The target is Cell division control protein 6-like protein, from Halorubrum.

Here is its sequence: MIDDHIERLRTLVQRGRLQNKIRDQTEHAQYILEAIATLAKEGELPARSKEIQTVYETVADAHGASPLTTLKSVQDRLSDLHMLGFLIRHEQNQGRSGGQYYEYELDLDPNIVVQTRKKIAEQTR

And here is our starting nanobody: QLQLVESGGGLVQAGGSMRLSCAASRNIFLLEMGWHRQAPGKQRELVAKIVLSIIVYADSVKGRFTISRDNTKNTVYLQMNSLKVEDTAVYYCAALEGKTDKDYWGQGTQVTVSS

Here is the predicted structure of the unmutated complex.
């Protein structure tokens, strides 16, 4: 049907836009996205900045890069990614002694992130 | 509170193979698990680490060693092939819990590679 063809074209255009949006991020923001997408595929979202940092550091190491050295630097990238529409941010409390903290979820198909990162890595070696 | 127990070490001839196991006392799913080694008179060095589906190897072992894990058994493995005398060391299993920044270490298992 013509409606099925139009819907398929719209899906392809939206996928391409998301891939370009990922490509426009800095290298380390992309590694953070890859970490979050990996957590998503394992059913481990939402996740805290410290949990994301651990996975991100290993992602950066796997790509031969030196990870950002502070939790603050990772949190700044998470805040940027949230503002850009990649992430859903949840404010949480651990009761009286736990204080406030953020948890993050991925707001796009994690397979788009993983596949885009694979293509970029293949092109840059 | 996490306990790690290594096993599988021993004596092997150069060119041989050996598999190390690390049994954890609780769930390791979100932990960064790794193998480190320390040869006599040298600093401890990373051999391999794994978190979720992401794996890193030291350059000296790439293509020869394989890290893997079985989450249902809370166990991490190191398959070592094409062993060299320079691989002789005490091998330690390690876990990093990112939430708490706590490191956990096993007691180590000796691997000796003879020429």
């Amino acid at each position: 049907m013509i409606d099925d063809h139009i819907e398929r074209l719209r899906t392809l255009v939206q996928r391409g836009r998301l891939q370009n949006k990922i490509r426009d991020q800095t290298e380390h923001a992309q590694y953070i996205l890859e970490a979050i997408a990996t957590l998503a595929k394992e059913g481990e979202l939402p996740a805290r900045s410290k949990e994301i940092q651990t996975v991100y550091e290993t992602v950066a190491d796997a790509h031969g890069a030196s990870p950002l050295t502070t939790l603050k630097s990772v949190q700044d990238r998470l805040s940027d990614l949230h503002m850009l529409g990649f992430l859903i941010r949840h404010e949480q409390n651990q009761g009286r002694s736990g204080g406030q903290y953020y948890e993050y979820e991925l707001d796009l198909d994690p397979n788009i992130v993983v596949q885009t990162r694979k293509k970029i890595a293949e092109q840059t070696r | 509170q996490l306990q790690l127990v290594e096993s599988g070490g021993g004596l092997v001839q150069a060119g041989g193979s050996m598999r190390l196991s690390c049994a954890a006392s609780r769930n390791i799913f979100l932990l960064e698990m790794g193998w480190h080694r320390q040869a006599p008179g040298k600093q401890r060095e990373l051999v391999a680490k794994i978190v979720l589906s992401i794996i890193v190897y030291a350059d000296s072992v790439k293509g020869r060693f394989t890290i893997s894990r079985d989450n249902t058994k809370n166990t991490v493995y190191l398959q070592m092939n094409s062993l060299k005398v320079e691989d002789t060391a005490v091998y330690y299993c390690a876990a990093l819990e990112g939430k708490t920044d706590k490191d956990y270490w096993g007691q180590g298992t000796q691997v000796t590679v003879s020429s």

Every structure and effect we discuss comes from computation, and none has been confirmed by experiment.

We begin with K99W in the binder's CDR3, numbering residues sequentially along each chain. K99 lies against the target's E51 and forms a salt bridge with it. With K99W, the predicted association with the target seems to deteriorate. The variant has no reliable modelled pose, but tryptophan cannot supply the positive charge, and its bulk may be awkward here. The starting sequence remains our working design, the best so far.

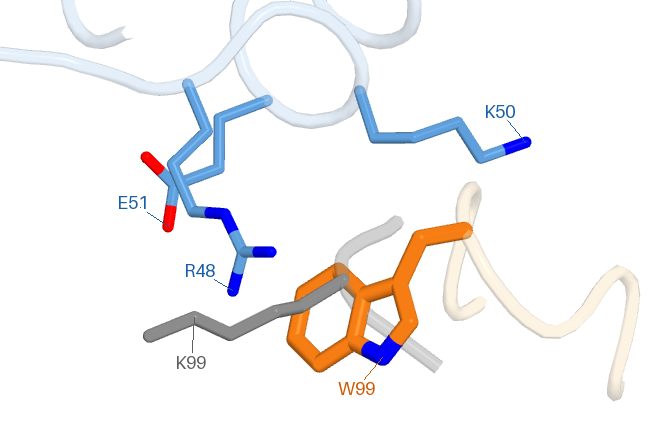
K99W is shown near the target's R48, K50 and E51, with the old side chain gray, the new one orange and target residues blue. Each close-up shows one of several predicted models, with close polar atoms joined by dashes; the description keeps to bonds found in a majority of the models.

Next we pair L30R in CDR1 with K49E in CDR2. L30 rests on the target's E44, and K49 makes a salt bridge to its D61. What the pair does, basically, is reduce predicted binding sharply, leaving no trustworthy pose. Putting a negative charge opposite D61 is a plausible cause, though we cannot separate it from the arginine's effect.

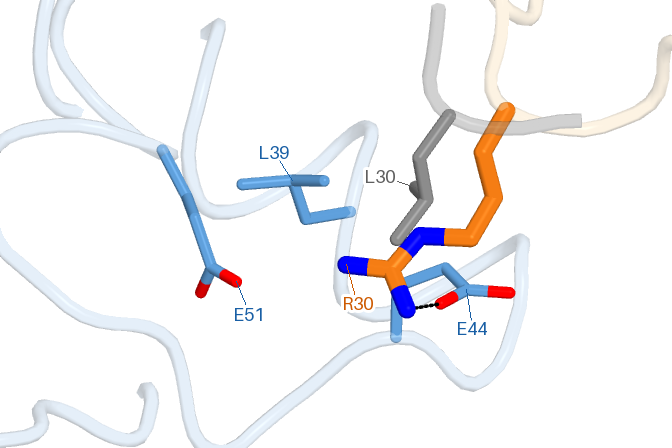
L30R is shown with the target's L39, E44 and E51.

Now take K49R, L52N and S53Y, all in CDR2. K49 pairs with the target's D61, L52 nestles among its T38, L39, E42 and V55, and S53 just grazes its T38. This variant is predicted to be a much weaker binder than the working design. Its placement is uncertain. Since arginine keeps the charge, suspicion falls more on the polar asparagine replacing a well-packed leucine, or on the bulky tyrosine.

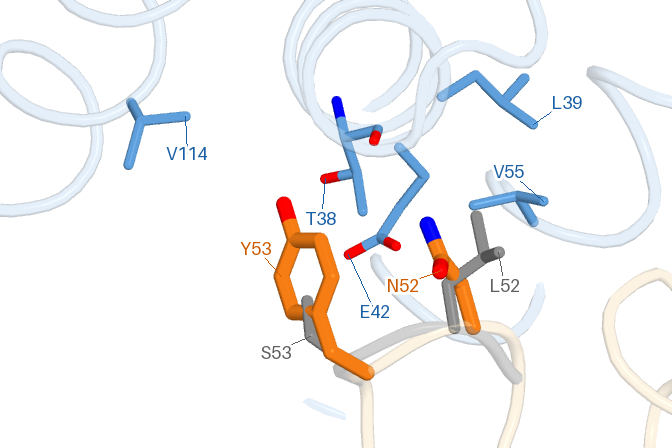
S53Y and L52N are laid onto the earlier design's pose, near the target's T38, L39, E42 and V55.

This step combines L52M with G98A in CDR3. L52 occupies that same patch, while G98 only brushes the target's K50 and T54. Together they likely disfavor complex formation, by a wide margin in the prediction. Both substitutions look mild, and without a dependable pose, contacts cannot explain the drop.

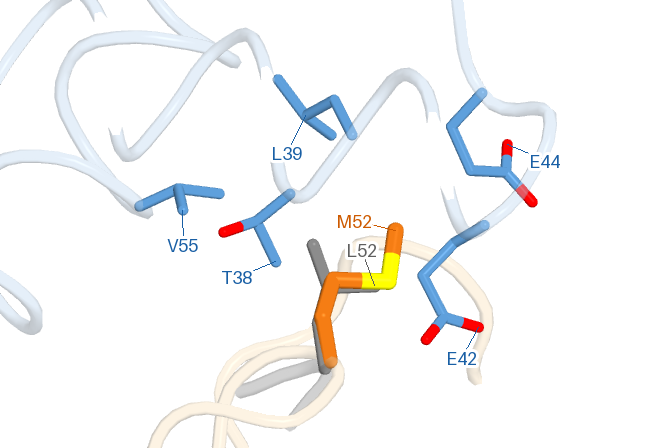
L52M is shown among the target's T38, L39, E42, E44 and V55.

We turn to F29I, in CDR1, together with K49N. F29 leans on the target's E44, and K49 has its bridge to the target's D61. With these two, the modelled association seems to deteriorate badly. No convincing pose emerges. A neutral asparagine cannot form that salt bridge, which may be the trouble, but losing the ring at binder position 29 could matter too.

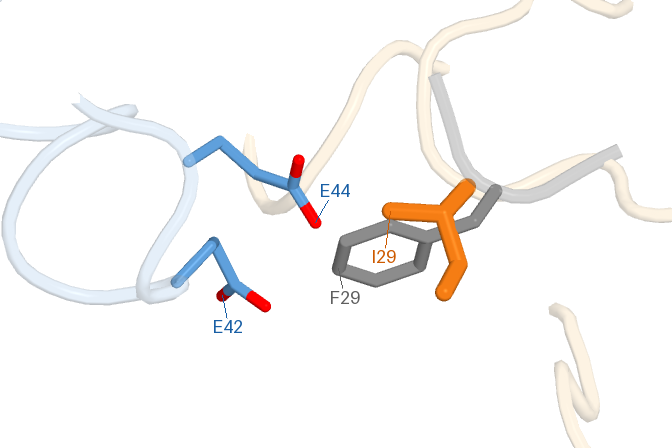
F29I is shown beside the target's E42 and E44.

What about F29H alone? Again we replace the phenylalanine that lies against the target's E44. What F29H does, basically, is boost predicted binding. Histidine touches both E42 and E44 on the target and makes a hydrogen bond to E44. It probably suits this acidic spot because it keeps a flat ring while adding a hydrogen bond donor. F29H enters the working design.

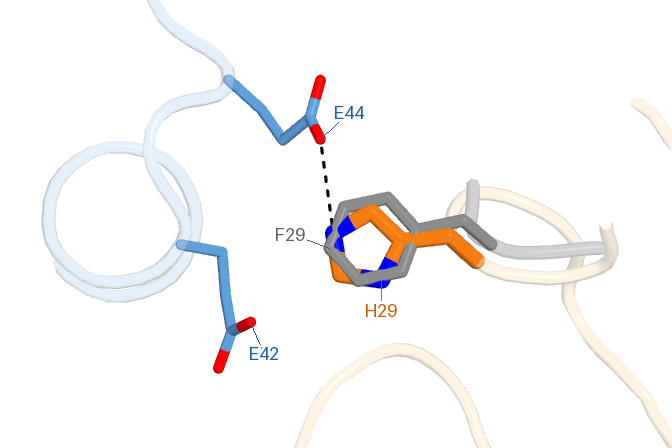
F29H is shown beside the target's E42 and E44.

On that background we try V56A in CDR2 and G98P in CDR3. V56 sits against the target's D61 and A62, and G98 hardly reaches its K50 and T54. The variant is computed to be a stronger binder than the working design, so we keep both.

Alanine retains valine's partners, and proline settles onto the target's E51 and T54. Elsewhere, binder E32 gains contact with target T54, and binder K49 with target T58 and D61, although H29 lets go of target E44. Proline may add surface and stiffen the loop, while alanine may let CDR2 sit closer. This step cannot divide the credit.

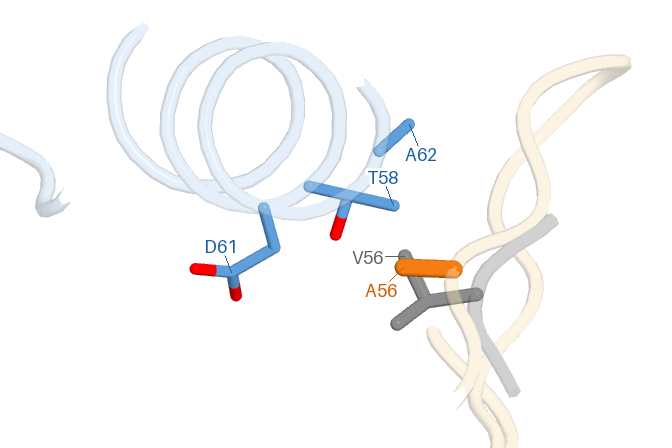
V56A is shown with the target's T58, D61 and A62.

Next come V51Y in CDR2 and P98S. V51 contacts the target's V55 and T58, and P98 its E51 and T54. By the prediction, these substitutions likely disfavor complex formation. Tyrosine keeps valine's partners and also reaches target T54, but serine loses target E51, and binder E32 comes off T54. Perhaps the large ring crowds its neighbor, or the loop misses proline's rigidity.

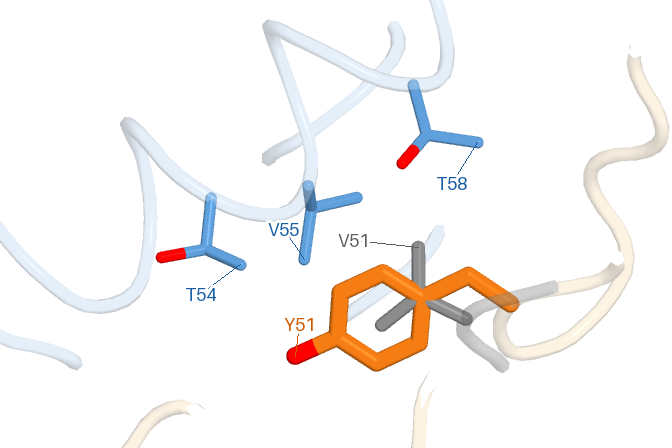
V51Y is shown against the target's T54, V55 and T58.

Here we change adjacent CDR2 residues: S53D, I54V and I55T. I54 lies across the target's T38, T58 and V59, while S53 and I55 only skim its T38 and A62, respectively. With this trio, the computed association seems to deteriorate.

The shorter valine loses target T38, and D53 and T55 stay marginal in the binder's interface. H29 regains its hydrogen bond to target E44 and K99 its salt bridge to target E51, yet these do not compensate. The lost packing might be responsible, as might an added acid facing an already acidic surface.

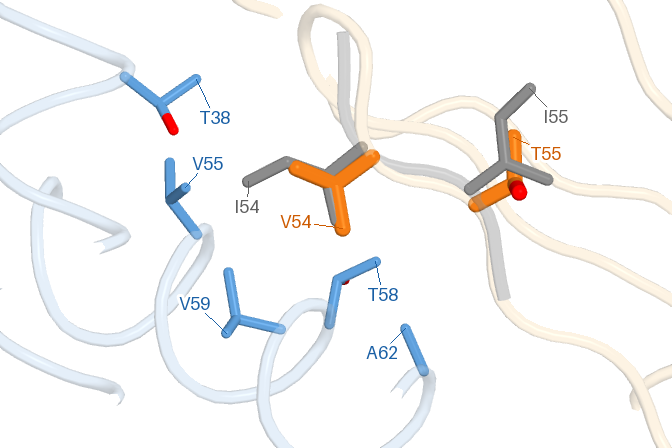
I54V and I55T are shown with the target's T38, V55, T58, V59 and A62.

Now consider L52V by itself. The leucine touches the target's T38, L39, E42 and V55. What L52V does is reduce expected binding. Valine holds on to T38 and E42 but loses L39 and V55, the hydrophobic members of that target patch. So a nonpolar side chain is apparently not enough here, and leucine's reach seems to matter.

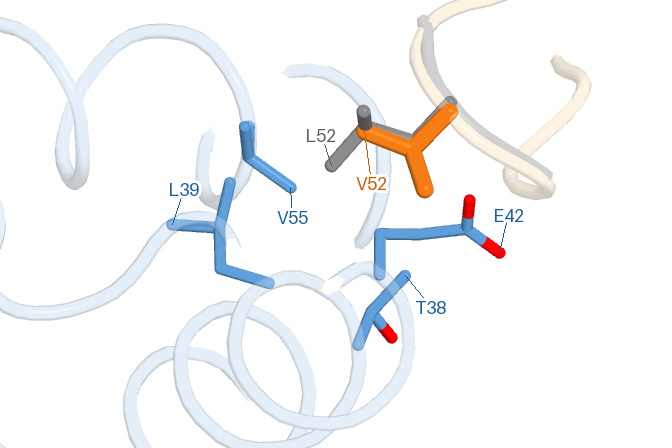
L52V is shown among the target's T38, L39, E42 and V55.

This step joins the reversion A56V to D101E in CDR3. A56 rests on the target's D61 and A62, and D101 lies against its K50, forming a salt bridge. This variant is modelled as a far weaker binder than the working design.

Both new residues keep those contacts, and K99 picks up its bridge to target E51. However, binder K49 no longer presses against target T58 and D61. That packing arrived with alanine and leaves with valine, which suggests a small residue at 56 lets K49 settle in. The longer glutamate may also carry a cost.

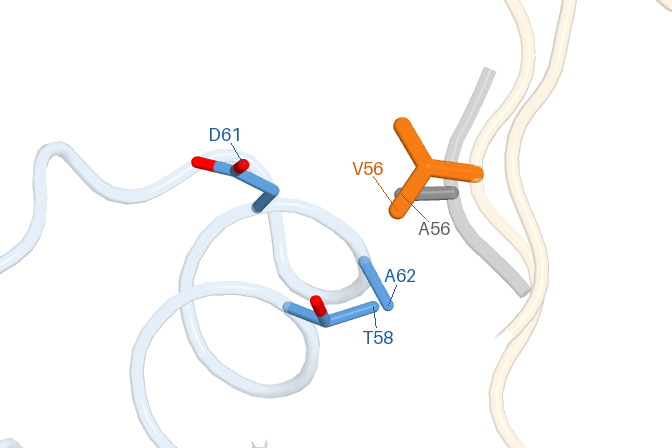
A56V is shown with the target's T58, D61 and A62.

We then take D101E with V51F. The old aspartate pairs with the target's K50, and the old valine meets its V55 and T58. This combination likely disfavors formation of the modelled complex. E101 preserves the salt bridge, and F51 extends to target T54, while binder E32 loses its contact there. We saw the same exchange with tyrosine, so an aromatic ring may be too large at 51, though neither ring is tested alone.

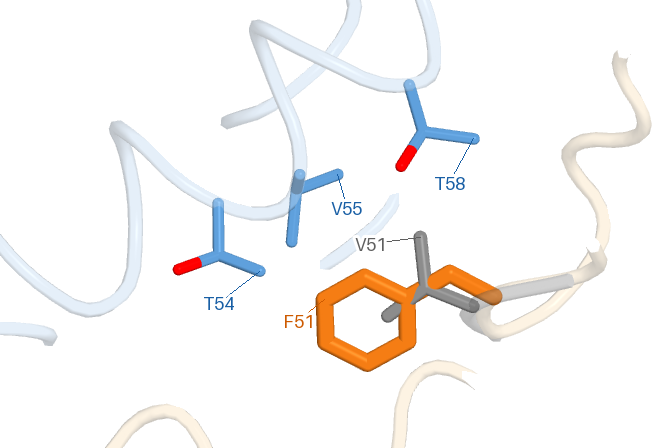
V51F is shown against the target's T54, V55 and T58.

Next are S53H, I54D and P98I. S53 is at the fringe of the target's T38, I54 covers its T38, T58 and V59, and P98 meets its E51 and T54. With these substitutions, predicted association seems to deteriorate severely, and the binder cannot be placed with confidence. Pressing a charged aspartate against threonines and a valine is probably costly, although the other two changes may contribute.

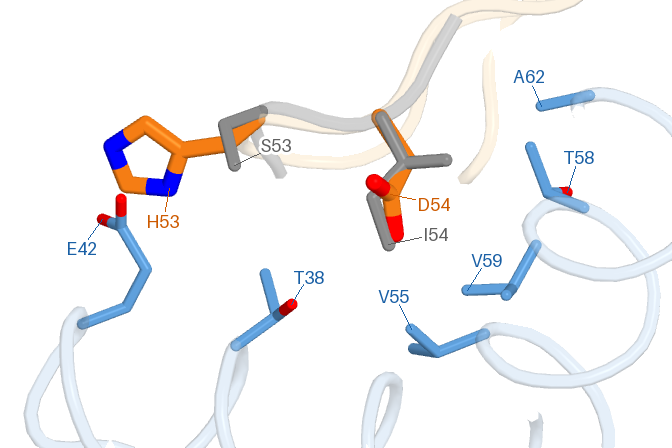
I54D and S53H are laid onto the earlier design's pose, near the target's T38, E42, T58 and V59.

Now we try L52K and I55W. L52 fills the patch around the target's L39 and V55, whereas I55 scarcely meets its A62. What this pair does, basically, is cut computed binding drastically. There is no credible pose to inspect. You might expect lysine to pair with the target's nearby E42, but its charge may fit poorly beside the hydrophobic residues. The tryptophan's share is unknown.

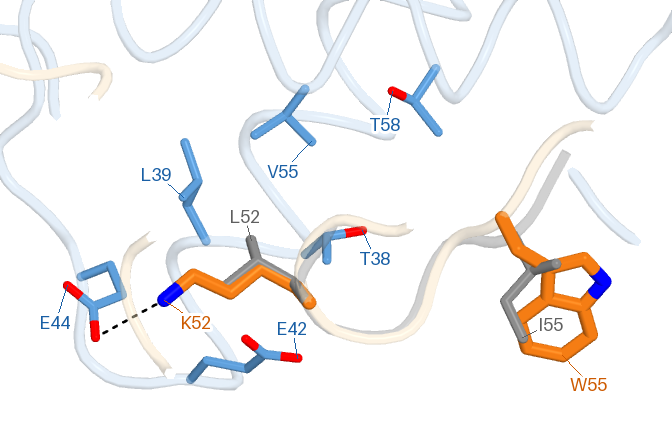
L52K and I55W are shown with target residues including T38, L39, E42, V55 and T58.

This step spans the three loops, with E32L in CDR1, I54V in CDR2 and L96Y in CDR3. E32 touches the target's T54 and hydrogen bonds to its T58. I54 covers the target's T38, T58 and V59, and L96 only grazes its T54. The variant is predicted to be a much stronger binder than the working design, and all three substitutions are carried forward.

L32 gives up the hydrogen bond but stays on target T54, where Y96 now joins it. V54 keeps all of isoleucine's partners this time. H29 recovers its contact and hydrogen bond with target E44, while L52 slips off target V55 and D101 loses its packing against target K50. Covering T54 and removing an acid near an acidic target are plausible reasons for the gain. No substitution is isolated, though, and I54V also appears in an earlier losing combination.

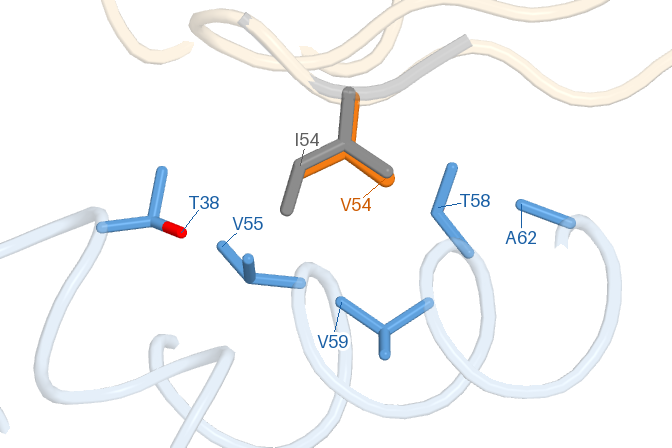
I54V is shown with the target's T38, V55, T58, V59 and A62.

From there we try H29F, S53E and P98G. H29 touches and hydrogen bonds to the target's E44, S53 has been peripheral near its T38, and P98 now rests on its K50, E51 and T54. In the prediction, these likely disfavor complex formation, and strongly so.

Phenylalanine contacts target E42 and E44 without the hydrogen bond. E53 reaches target T38 but brings its negative charge close to E42, and glycine retains only glancing contact with target K50 and T54. Each change could plausibly contribute, and we keep none.

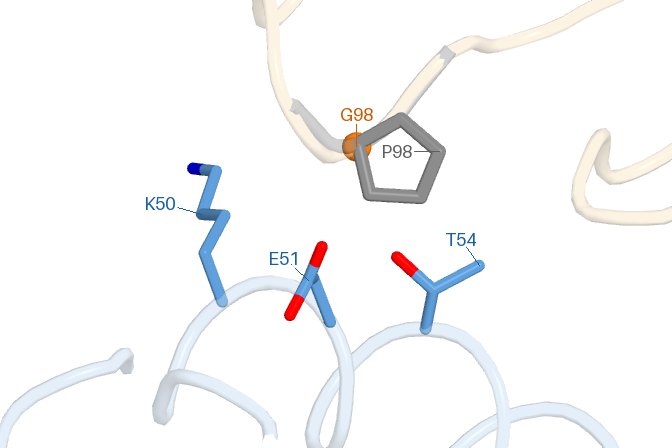
P98G is shown with the target's K50, E51 and T54.

The best design overall therefore carries F29H, E32L, I54V, V56A, L96Y and G98P. It is predicted to bind far better than the starting nanobody, and its interface is modelled with confidence.

Here is its sequence: QLQLVESGGGLVQAGGSMRLSCAASRNIHLLLMGWHRQAPGKQRELVAKIVLSVIAYADSVKGRFTISRDNTKNTVYLQMNSLKVEDTAVYYCAAYEPKTDKDYWGQGTQVTVSS

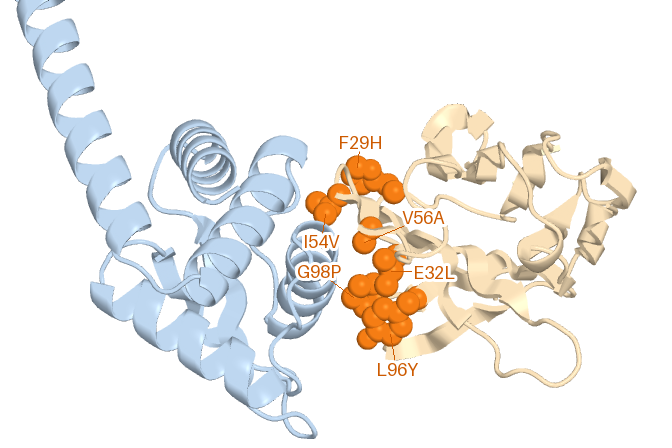
The whole final complex is shown with the target pale blue, the binder pale orange and the side chains that differ from the start as orange spheres.

So what does this target want? The predictions favor a binder that covers its largely helical, acidic site with snug nonpolar side chains and a few well-placed polar partners. In CDR2, that means leucine at 52 reaching target L39, compact valine at 51 on target V55 and T58, and valine or isoleucine at 54 over target T38, T58 and V59. A small alanine at 56 appears to help lysine at 49 settle against target D61.

In the other loops, the predictions favor histidine at 29 hydrogen bonding to target E44, with leucine at 30 alongside. Leucine at 32, tyrosine at 96 and proline at 98 gather around target T54, and aspartate at 101 pairs with target K50.

The same predictions argue against shortening the binder's L52. More tentatively, since these changes come in combinations, they discourage polar residues at 52 or 54, aromatic rings at 51, acids at 53, lengthening D101, and replacing K49 or P98. Lysine is also preferred to tryptophan at 99, even though its salt bridge comes and goes.